# Fitting a minibinder to a Campylobacterota plasmid stabilization protein

A phenylalanine in a loop is the landmark of this site on the target, a plasmid stabilization protein from Campylobacterota. The 91-residue starting minibinder gathered several side chains around its ring. Every structure and binding verdict here came from computation, and none was measured.

The target, possibly one domain of the full protein: MKIFRTRLYKTQLLRILRHIAKDKISASEKFHKNLNEQIENLINSPLKCRQSFYSDDENVRDMIFMKYTIQFKMYENKITILKIFNKNKPKEDRYNKT

The starting binder: MSIEEALEFIRKRARELLGTIKPNEVVMFSTPAGDQTLMVRITLFESGNVNLKGAALFKDGSYMLLASKKGGKEEALEEFMKAFKEALDAQ

Structure prediction before any mutation:
């Protein structure tokens, strides 16, 4: 089973790493290492993570790492990391799926 | 507002929204409950089934999905409210 990362995830992650590095570069490097370790562990037990509040797709799940939400999608032979964010408060909203 | 008051508000608001929601629509809302925020997401599918999801948003910005129920509108609402309350009580 392989893990893929979307362009959106990579962009969001770089912003977070830059923000942390402004305070302390070693903290940013440690955050990145520990995050990747947790992501690689998803292969072993992806169902330990809860389904995402933000999706109707039951194969989309959220991993919580520190204050961040890492959203991923499970496929038969791969996991795709979709995005990483820390602003979880939903607006009251109504929208059409299509 | 207390967790019990928030759950009562959620039941009432969700029932209202279920009466007006259209196929393929998603509605989300939230309400404060003690030191956390309770979040609800409702989807009506073209089949006529709904999905209700409930989560708690904590002060540190992290969140936890506590309940997700699918089914007909009334059945899913009652199962959702039961599951959501049970998950909140277990915290």
């Amino acid at each position: 089973m392989k893990i893929f990362r979307t362009r959106l995830y990579k962009t969001q992650l770089l912003r977070i790493l830059r923000h942390i590095a402004k305070d302390k570069i070693s903290a940013s490097e440690k955050f990145h290492k520990n995050l990747n370790e947790q992501i690689e562990n998803l292969i072993n037990s992806p169902l330990k993570c809860r389904q995402s509040f933000y999706s109707d797709d039951e194969n989309v799940r959220d991993m919580i790492f520190m204050k961040y939400t890492i959203q991923f999608k499970m496929y038969e032979n791969k996991i795709t990391i979709l995005k990483i964010f820390n602003k979880n408060k939903p607006k009251e909203d109504r929208y059409n799926k299509t | 507002m207390s967790i019990e008051e928030a759950l009562e508000f959620i039941r009432k608001r969700a029932r209202e929204l279920l009466g007006t929601i259209k196929p393929n629509e998603v509605v989300m809302f939230s309400t404060p409950a003690g030191d956390q925020t309770l979040m609800v997401r409702i989807t009506l599918f073209e089949s006529g089934n709904v999905n209700l999801k409930g989560a708690a948003l904590f002060k540190d910005g992290s969140y936890m999905l506590l309940a997700s129920k699918k089914g007909g509108k009334e059945e899913a609402l009652e199962e959702f409210m039961k599951a959501f309350k049970e998950a909140l009580d277990a915290q």

The binder's second, third and fourth strands met that landmark, target Phe53, while its first strand paired with the target's backbone from Asp93 to Lys97. All swaps were made in the binder, each trial starting from the best design so far, called the reference.

## Trial 1: valine in place of Leu57 and Leu65, threonine in place of Ser68

Leu57 lay against target Lys89, Leu65 met target Arg50, Gln51 and Phe53, and Ser68 grazed that same glutamine. Predicted affinity hardly moved, so the starting design remained the reference. Val57 shifted to target Asn88, Thr68 had no lasting partner, and Val65 kept target Phe53 and a backbone hydrogen bond to Arg50, which may have been enough.

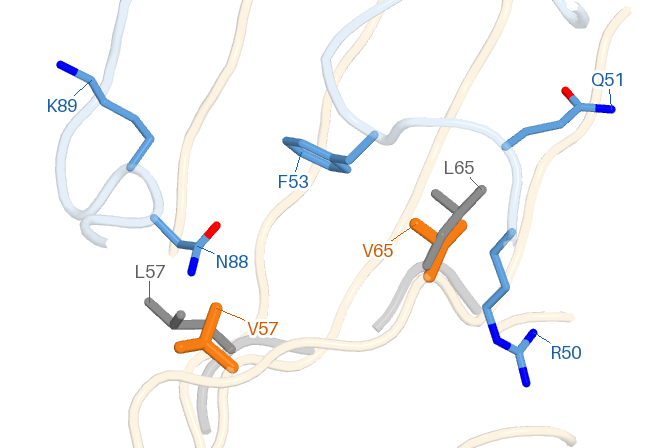
Valine in place of Leu57 and Leu65, with old side chains gray, new ones orange, and target residues, including Arg50, Phe53, Asn88 and Lys89, blue. The close-ups each come from a single predicted structure, whose polar contacts are dashed; the description keeps to bonds found in a majority of the models.

## Trial 2: isoleucine in place of Val26

Val26, in the first strand, paired its backbone with target Tyr95 and rested against Tyr95 and Lys97. The model found binding about as likely as before. Isoleucine made the same contacts, so its extra carbon apparently added little.

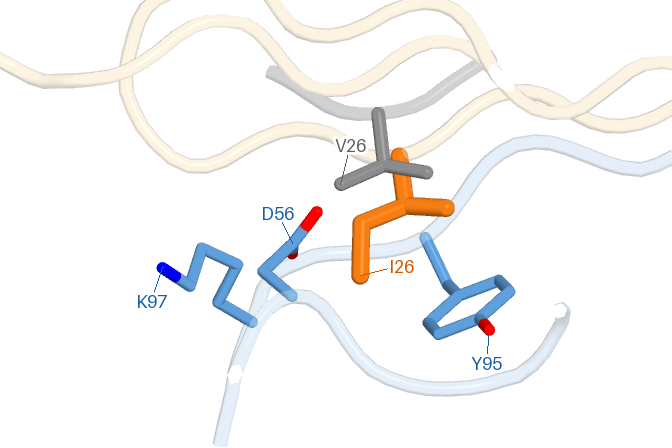
Isoleucine in place of Val26, with target Asp56, Tyr95 and Lys97.

## Trial 3: isoleucine in place of Val40

Val40, in the second strand, only brushed target Phe53. The swap left predicted binding essentially unchanged. Isoleucine's contact was just as faint, suggesting that this position had little access to the ring.

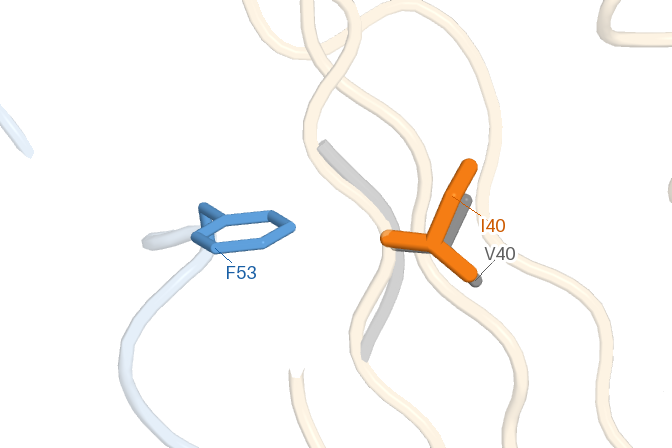
Isoleucine in place of Val40, with target Phe53.

## Trial 4: tyrosine in place of Met28, leucine in place of Lys53, tryptophan in place of Leu65

Met28 paired with the backbone of target Asp93. Binder Lys53 hydrogen-bonded to the backbone of target Ser52 and Ser55 and, like Leu65, touched target Phe53. The variant was far less likely to bind, by the model, and could not be placed reliably. Lost lysine hydrogen bonds or crowding by the new rings could be responsible, but no swap was isolated.

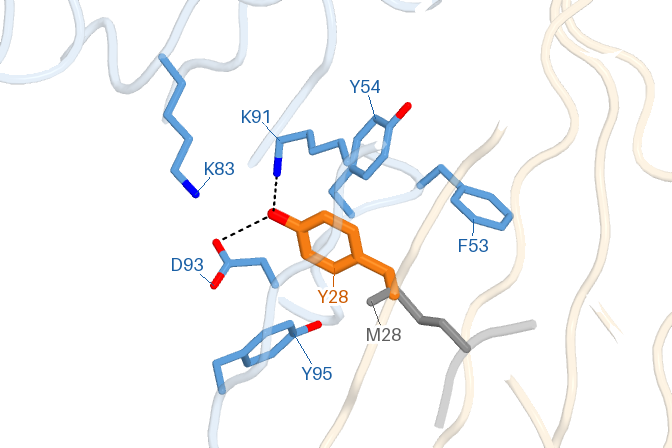
Tyrosine in place of Met28, with target residues including Lys91, Asp93 and Tyr95.

## Trial 5: valine in place of Tyr63

From the fourth strand, Tyr63 reached target Phe53, Tyr54, Asp62, Ile64, Thr69 and Asn88, hydrogen-bonding to Asp62 and the Phe53 backbone. Predicted affinity stayed about level. Valine merely skimmed target Tyr54 and Ile64, but binder Ser30 gained a hydrogen bond to the target's Pro90 backbone and binder Thr37 met target Lys89, perhaps compensating.

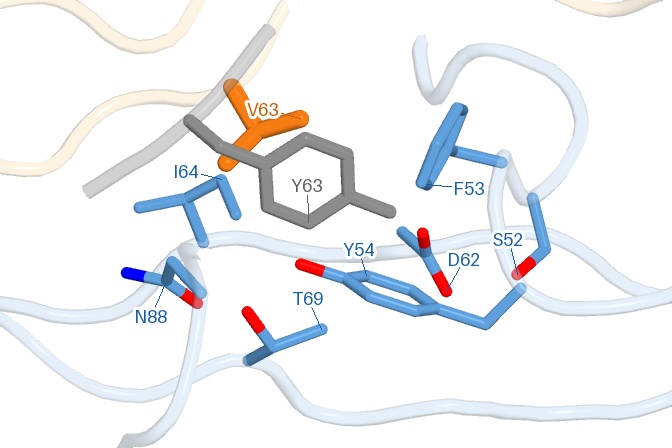
Valine in place of Tyr63, with target residues including Phe53, Tyr54, Asp62 and Ile64.

## Trial 6: histidine in place of Phe29, isoleucine in place of Lys53, leucine in place of Ala55

Phe29 leaned on target Glu92, while binder Lys53 and Ala55 sat against target Phe53. Together the swaps were predicted to weaken binding greatly, and no trustworthy complex emerged. Isoleucine cannot supply lysine's side-chain hydrogen bonds, and leucine may not fit where alanine did, though the blame could not be divided.

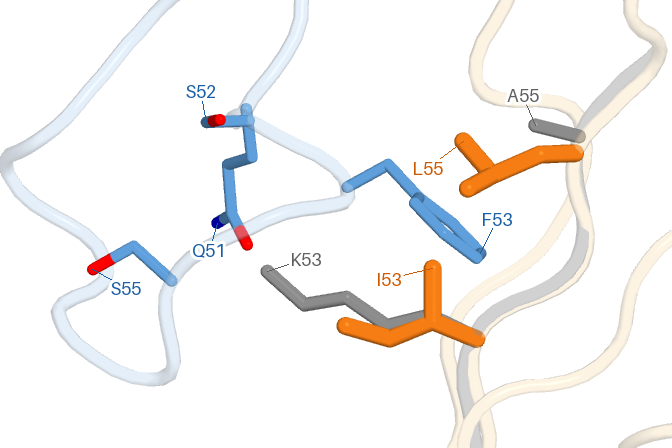
Isoleucine in place of Lys53 and leucine in place of Ala55, overlaid on the reference's pose with target Gln51, Ser52, Phe53 and Ser55.

## Trial 7: aspartate in place of Phe45

Phe45, in the second strand, lay against target Asp56. The variant was predicted to bind about as tightly as the reference. Asp45 held no persistent contact, while binder Ser30 and Leu57 picked up target Pro90 and Asn88, respectively. A phenyl ring offers a carboxylate little, so probably little was lost.

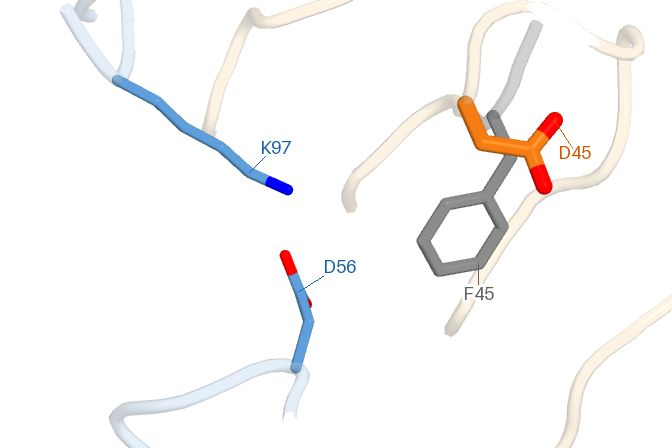
Aspartate in place of Phe45, with target Asp56 and Lys97.

## Trial 8: alanine in place of Arg41

Arg41 stretched from the second strand along target Phe53, Tyr54 and Ser55 and formed a salt bridge with Asp56. Predicted affinity fell sharply. The model found no dependable arrangement for the pair, suggesting that arginine's reach and charge had anchored this loop.

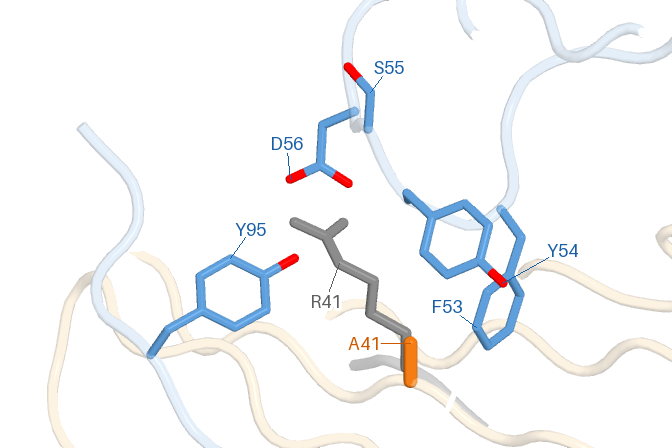
Alanine in place of Arg41, with target Phe53 through Asp56 and Tyr95.

## Trial 9: arginine in place of Met28

Met28 held target Asp93 through backbone pairing alone. This swap was predicted to strengthen binding, and the variant became the reference. Arg28 kept the pairing, added a salt bridge to target Asp93 and lay against Lys91. The attraction presumably outweighed that lysine's like charge. Nearby contacts also shifted, with binder Thr37 and Leu57 taking over from Met39 against target Pro90.

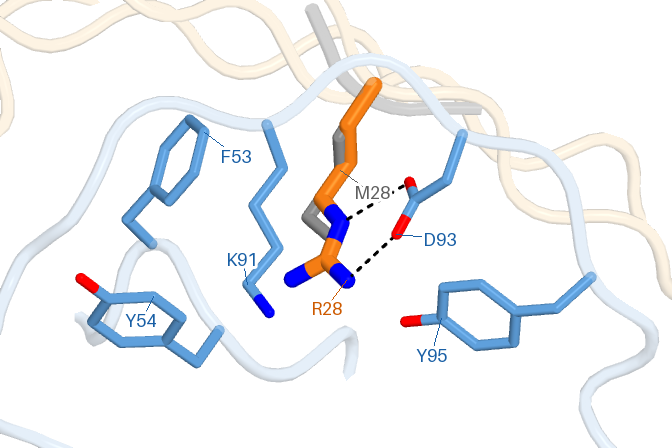
Arginine in place of Met28, with target residues including Lys91, Asp93 and Tyr95.

## Trial 10: methionine in place of Tyr63, leucine in place of Met64, phenylalanine in place of Leu65

Tyr63 hydrogen-bonded to target Asp62 and Phe53, Met64 touched target Arg50, and Leu65 met target Arg50, Gln51 and Phe53. The combination was predicted to bind much more weakly. Met63 touched target Asp62 without a hydrogen bond, Leu64 lost contact, and Phe65 gave up target Gln51 and the backbone bond to Arg50. The fourth strand seemed to have loosened its grip.

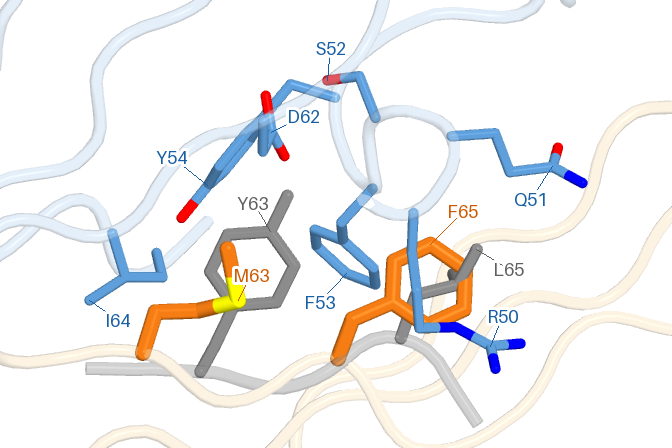
Methionine in place of Tyr63 and phenylalanine in place of Leu65, with target residues including Arg50, Phe53 and Asp62.

## Trial 11: leucine in place of Asn51, alanine in place of Gly54, glutamine in place of Met64

Asn51 grazed target Asp56, Gly54 had no regular partner, and Met64 rested on target Arg50. By the model, binding was about equally likely, and the reference stayed. Leu51 settled against target Asp56, Ala54 brushed target Phe53, and Gln64 kept target Arg50. New hydrogen bonds elsewhere may have offset the lost salt bridge between binder Lys70 and target Glu58.

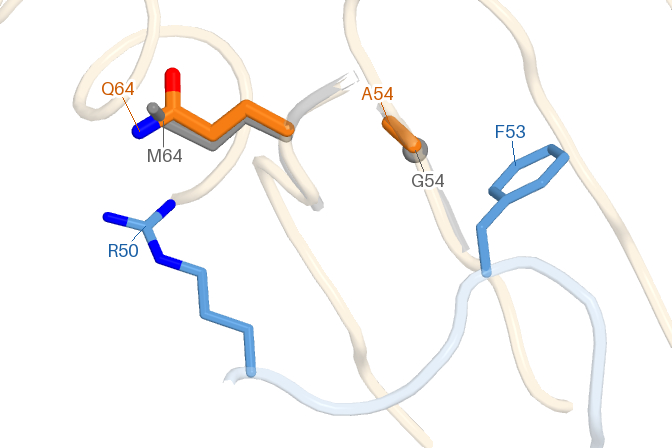
Glutamine in place of Met64 and alanine in place of Gly54, with target Arg50 and Phe53.

## Trial 12: arginine in place of Leu57

Leu57, in the third strand, nestled against target Asn88 and Pro90. Arginine was predicted to diminish binding. It met target Lys87 instead, and binder Gly61 lost its backbone hydrogen bond to target Asn88. This lysine-rich loop probably suited a compact nonpolar neighbor, such as leucine or the earlier valine, better than another positive charge.

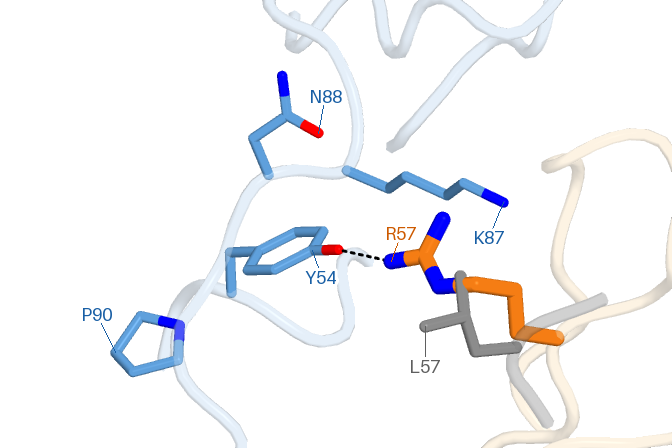
Arginine in place of Leu57, with target Tyr54, Lys87, Asn88 and Pro90.

## Trial 13: methionine in place of Tyr63

Tyr63 touched target Phe53, Tyr54 and Asp62, hydrogen-bonding to the aspartate and the phenylalanine's backbone. With methionine, predicted affinity fell. Met63 still touched target Phe53 and Tyr54 but made no hydrogen bonds. Valine had shed those bonds without penalty on the earlier reference, however, so their loss does not fully explain the result.

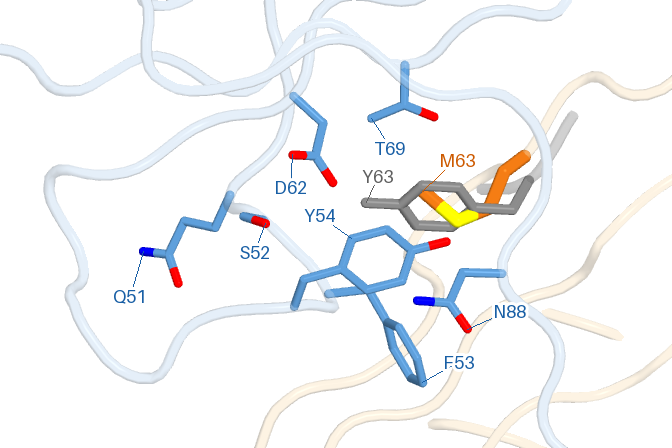
Methionine in place of Tyr63, with target residues including Phe53, Tyr54 and Asp62.

## Trial 14: glutamate in place of Asp60

Asp60, in a binder loop, lay beside target Lys67. No real change in binding was predicted. Glu60 only skimmed that lysine, but it preserved the negative charge, which may have sufficed.

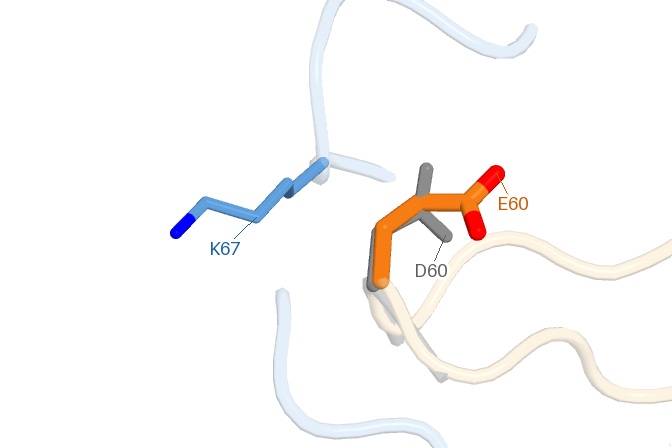
Glutamate in place of Asp60, with target Lys67.

## Trial 15: tryptophan in place of Ser30, histidine in place of Tyr63, glutamate in place of Asp89

Ser30 touched target Pro90, Tyr63 met target Phe53, Tyr54 and Asp62, and Asp89, in the second helix, had no stable target contact. The variant was predicted to bind more tightly, and all three swaps entered the reference.

Trp30 covered target Pro90 and Lys91, whose hydrocarbon portions suit a broad ring. His63 hydrogen-bonded to target Asp62 and Thr69 while still touching Tyr54, and Glu89 stayed out of contact. Either new ring could have helped, but neither was tested alone.

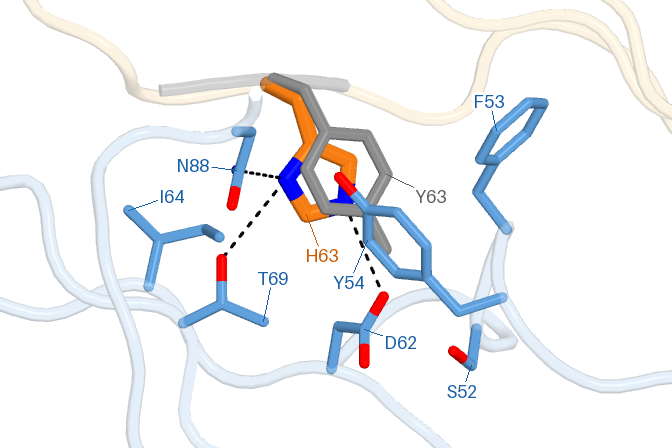
Histidine in place of Tyr63, with target residues including Tyr54, Asp62 and Thr69.

## Trial 16: alanine in place of Gly54

In this reference, Gly54 of the third strand lightly touched target Phe53. Alanine was predicted to boost binding and was carried forward. Its own contact remained faint, but hydrogen bonds appeared from binder Asn51 and Lys70 to target Asp56, and from the binder's Asp60 backbone to target Asn86.

Being less flexible than glycine, alanine may have steadied the sheet. Any such benefit depended on context, since trial 11 included this swap without a net gain.

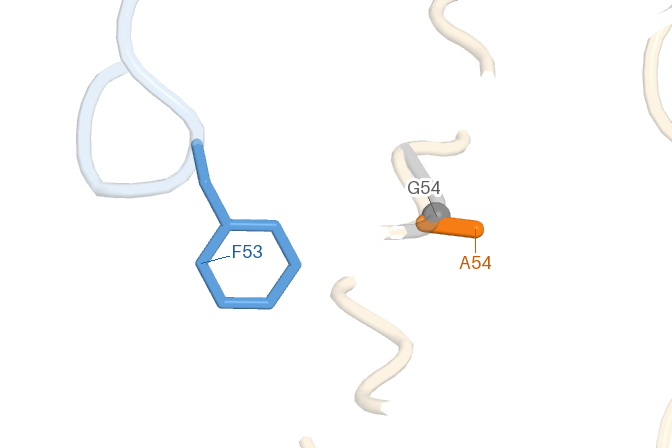
Alanine in place of Gly54, with target Phe53.

## Trial 17: lysine in place of Arg41

Arg41 still ran along target Phe53, Tyr54 and Ser55 to its salt bridge with Asp56. Much weaker binding was predicted for the variant. Lysine retained the salt bridge and target Phe53 but lost Tyr54 and Ser55. Taken with the alanine result, this suggested that the loop needed arginine's broad, flat guanidinium group as well as its charge.

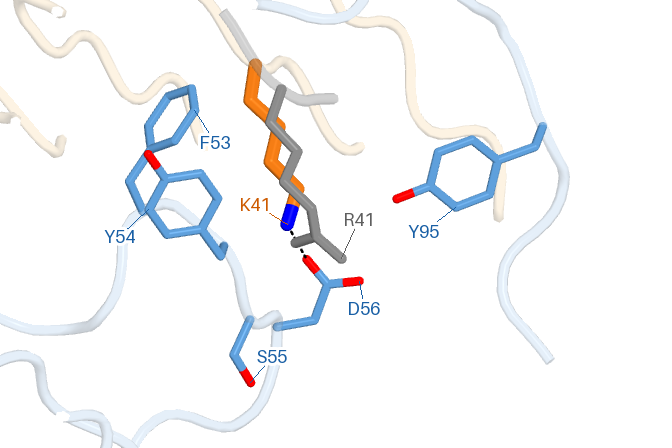
Lysine in place of Arg41, with target Phe53 through Asp56 and Tyr95.

## Trial 18: methionine in place of Arg28, serine in place of Trp30, glutamine in place of His63

Arg28 formed a salt bridge with target Asp93, Trp30 covered target Pro90 and Lys91, and His63 engaged target Tyr54, Asp62 and Thr69. Predicted affinity fell steeply, and the reference stood. Met28 lacked the salt bridge, Ser30 touched only target Lys89, and Gln63 kept histidine's hydrogen bonds without its close packing. Undoing the arginine probably contributed, given trial 9, but each swap's share was unknown.

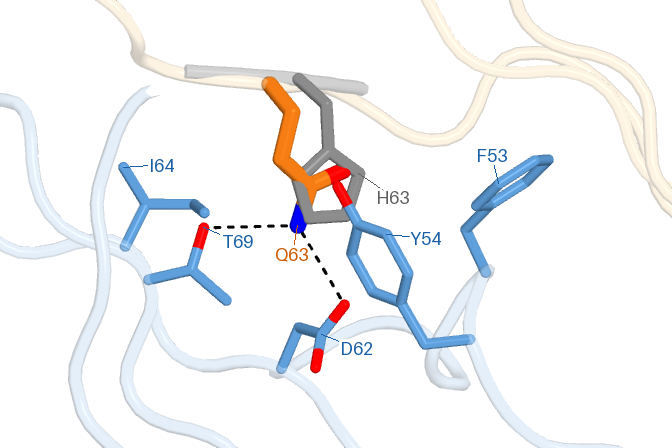
Glutamine in place of His63, with target residues including Tyr54, Asp62 and Thr69.

## The final design and what the target wants

The best design came from trial 16: MSIEEALEFIRKRARELLGTIKPNEVVRFWTPAGDQTLMVRITLFESGNVNLKAAALFKDGSHMLLASKKGGKEEALEEFMKAFKEALEAQ

It differed from the start at Arg28, Trp30, Ala54, His63 and Glu89 and was predicted to bind far more tightly, with a confidently modelled interface.

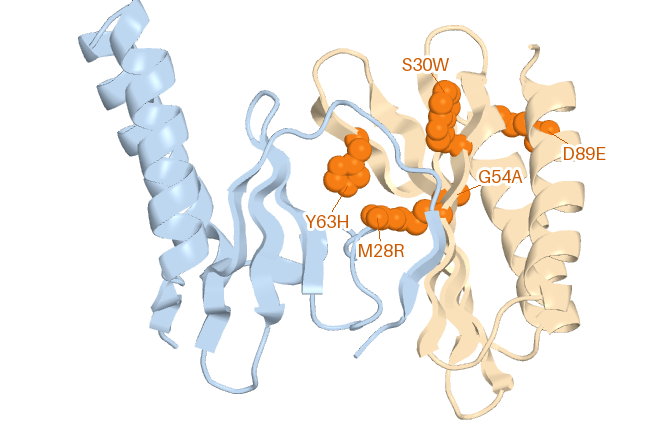
The whole final complex, with the target pale blue, the binder pale orange and side chains that differ from the start as orange spheres.

The predictions most clearly favored arginine at binder position 41, lying along the target loop from Phe53 to Asp56. Around target Phe53, they favored keeping binder Lys53, a small Ala55 and leucine or valine at 65. Combinations that removed the lysine or enlarged those neighbors fared badly, although none of these swaps was isolated.

Along the first strand, the predictions favored backbone pairing backed by Arg28 opposite target Asp93. They also preferred a compact nonpolar side chain at binder position 57, the combination containing Trp30 and His63, and, in that setting, alanine at 54. Binder positions 45 and 60 tolerated acidic replacements, and 26 and 40 tolerated isoleucine. By the model, the single swaps to avoid were alanine or lysine at 41, arginine at 57 and methionine at 63.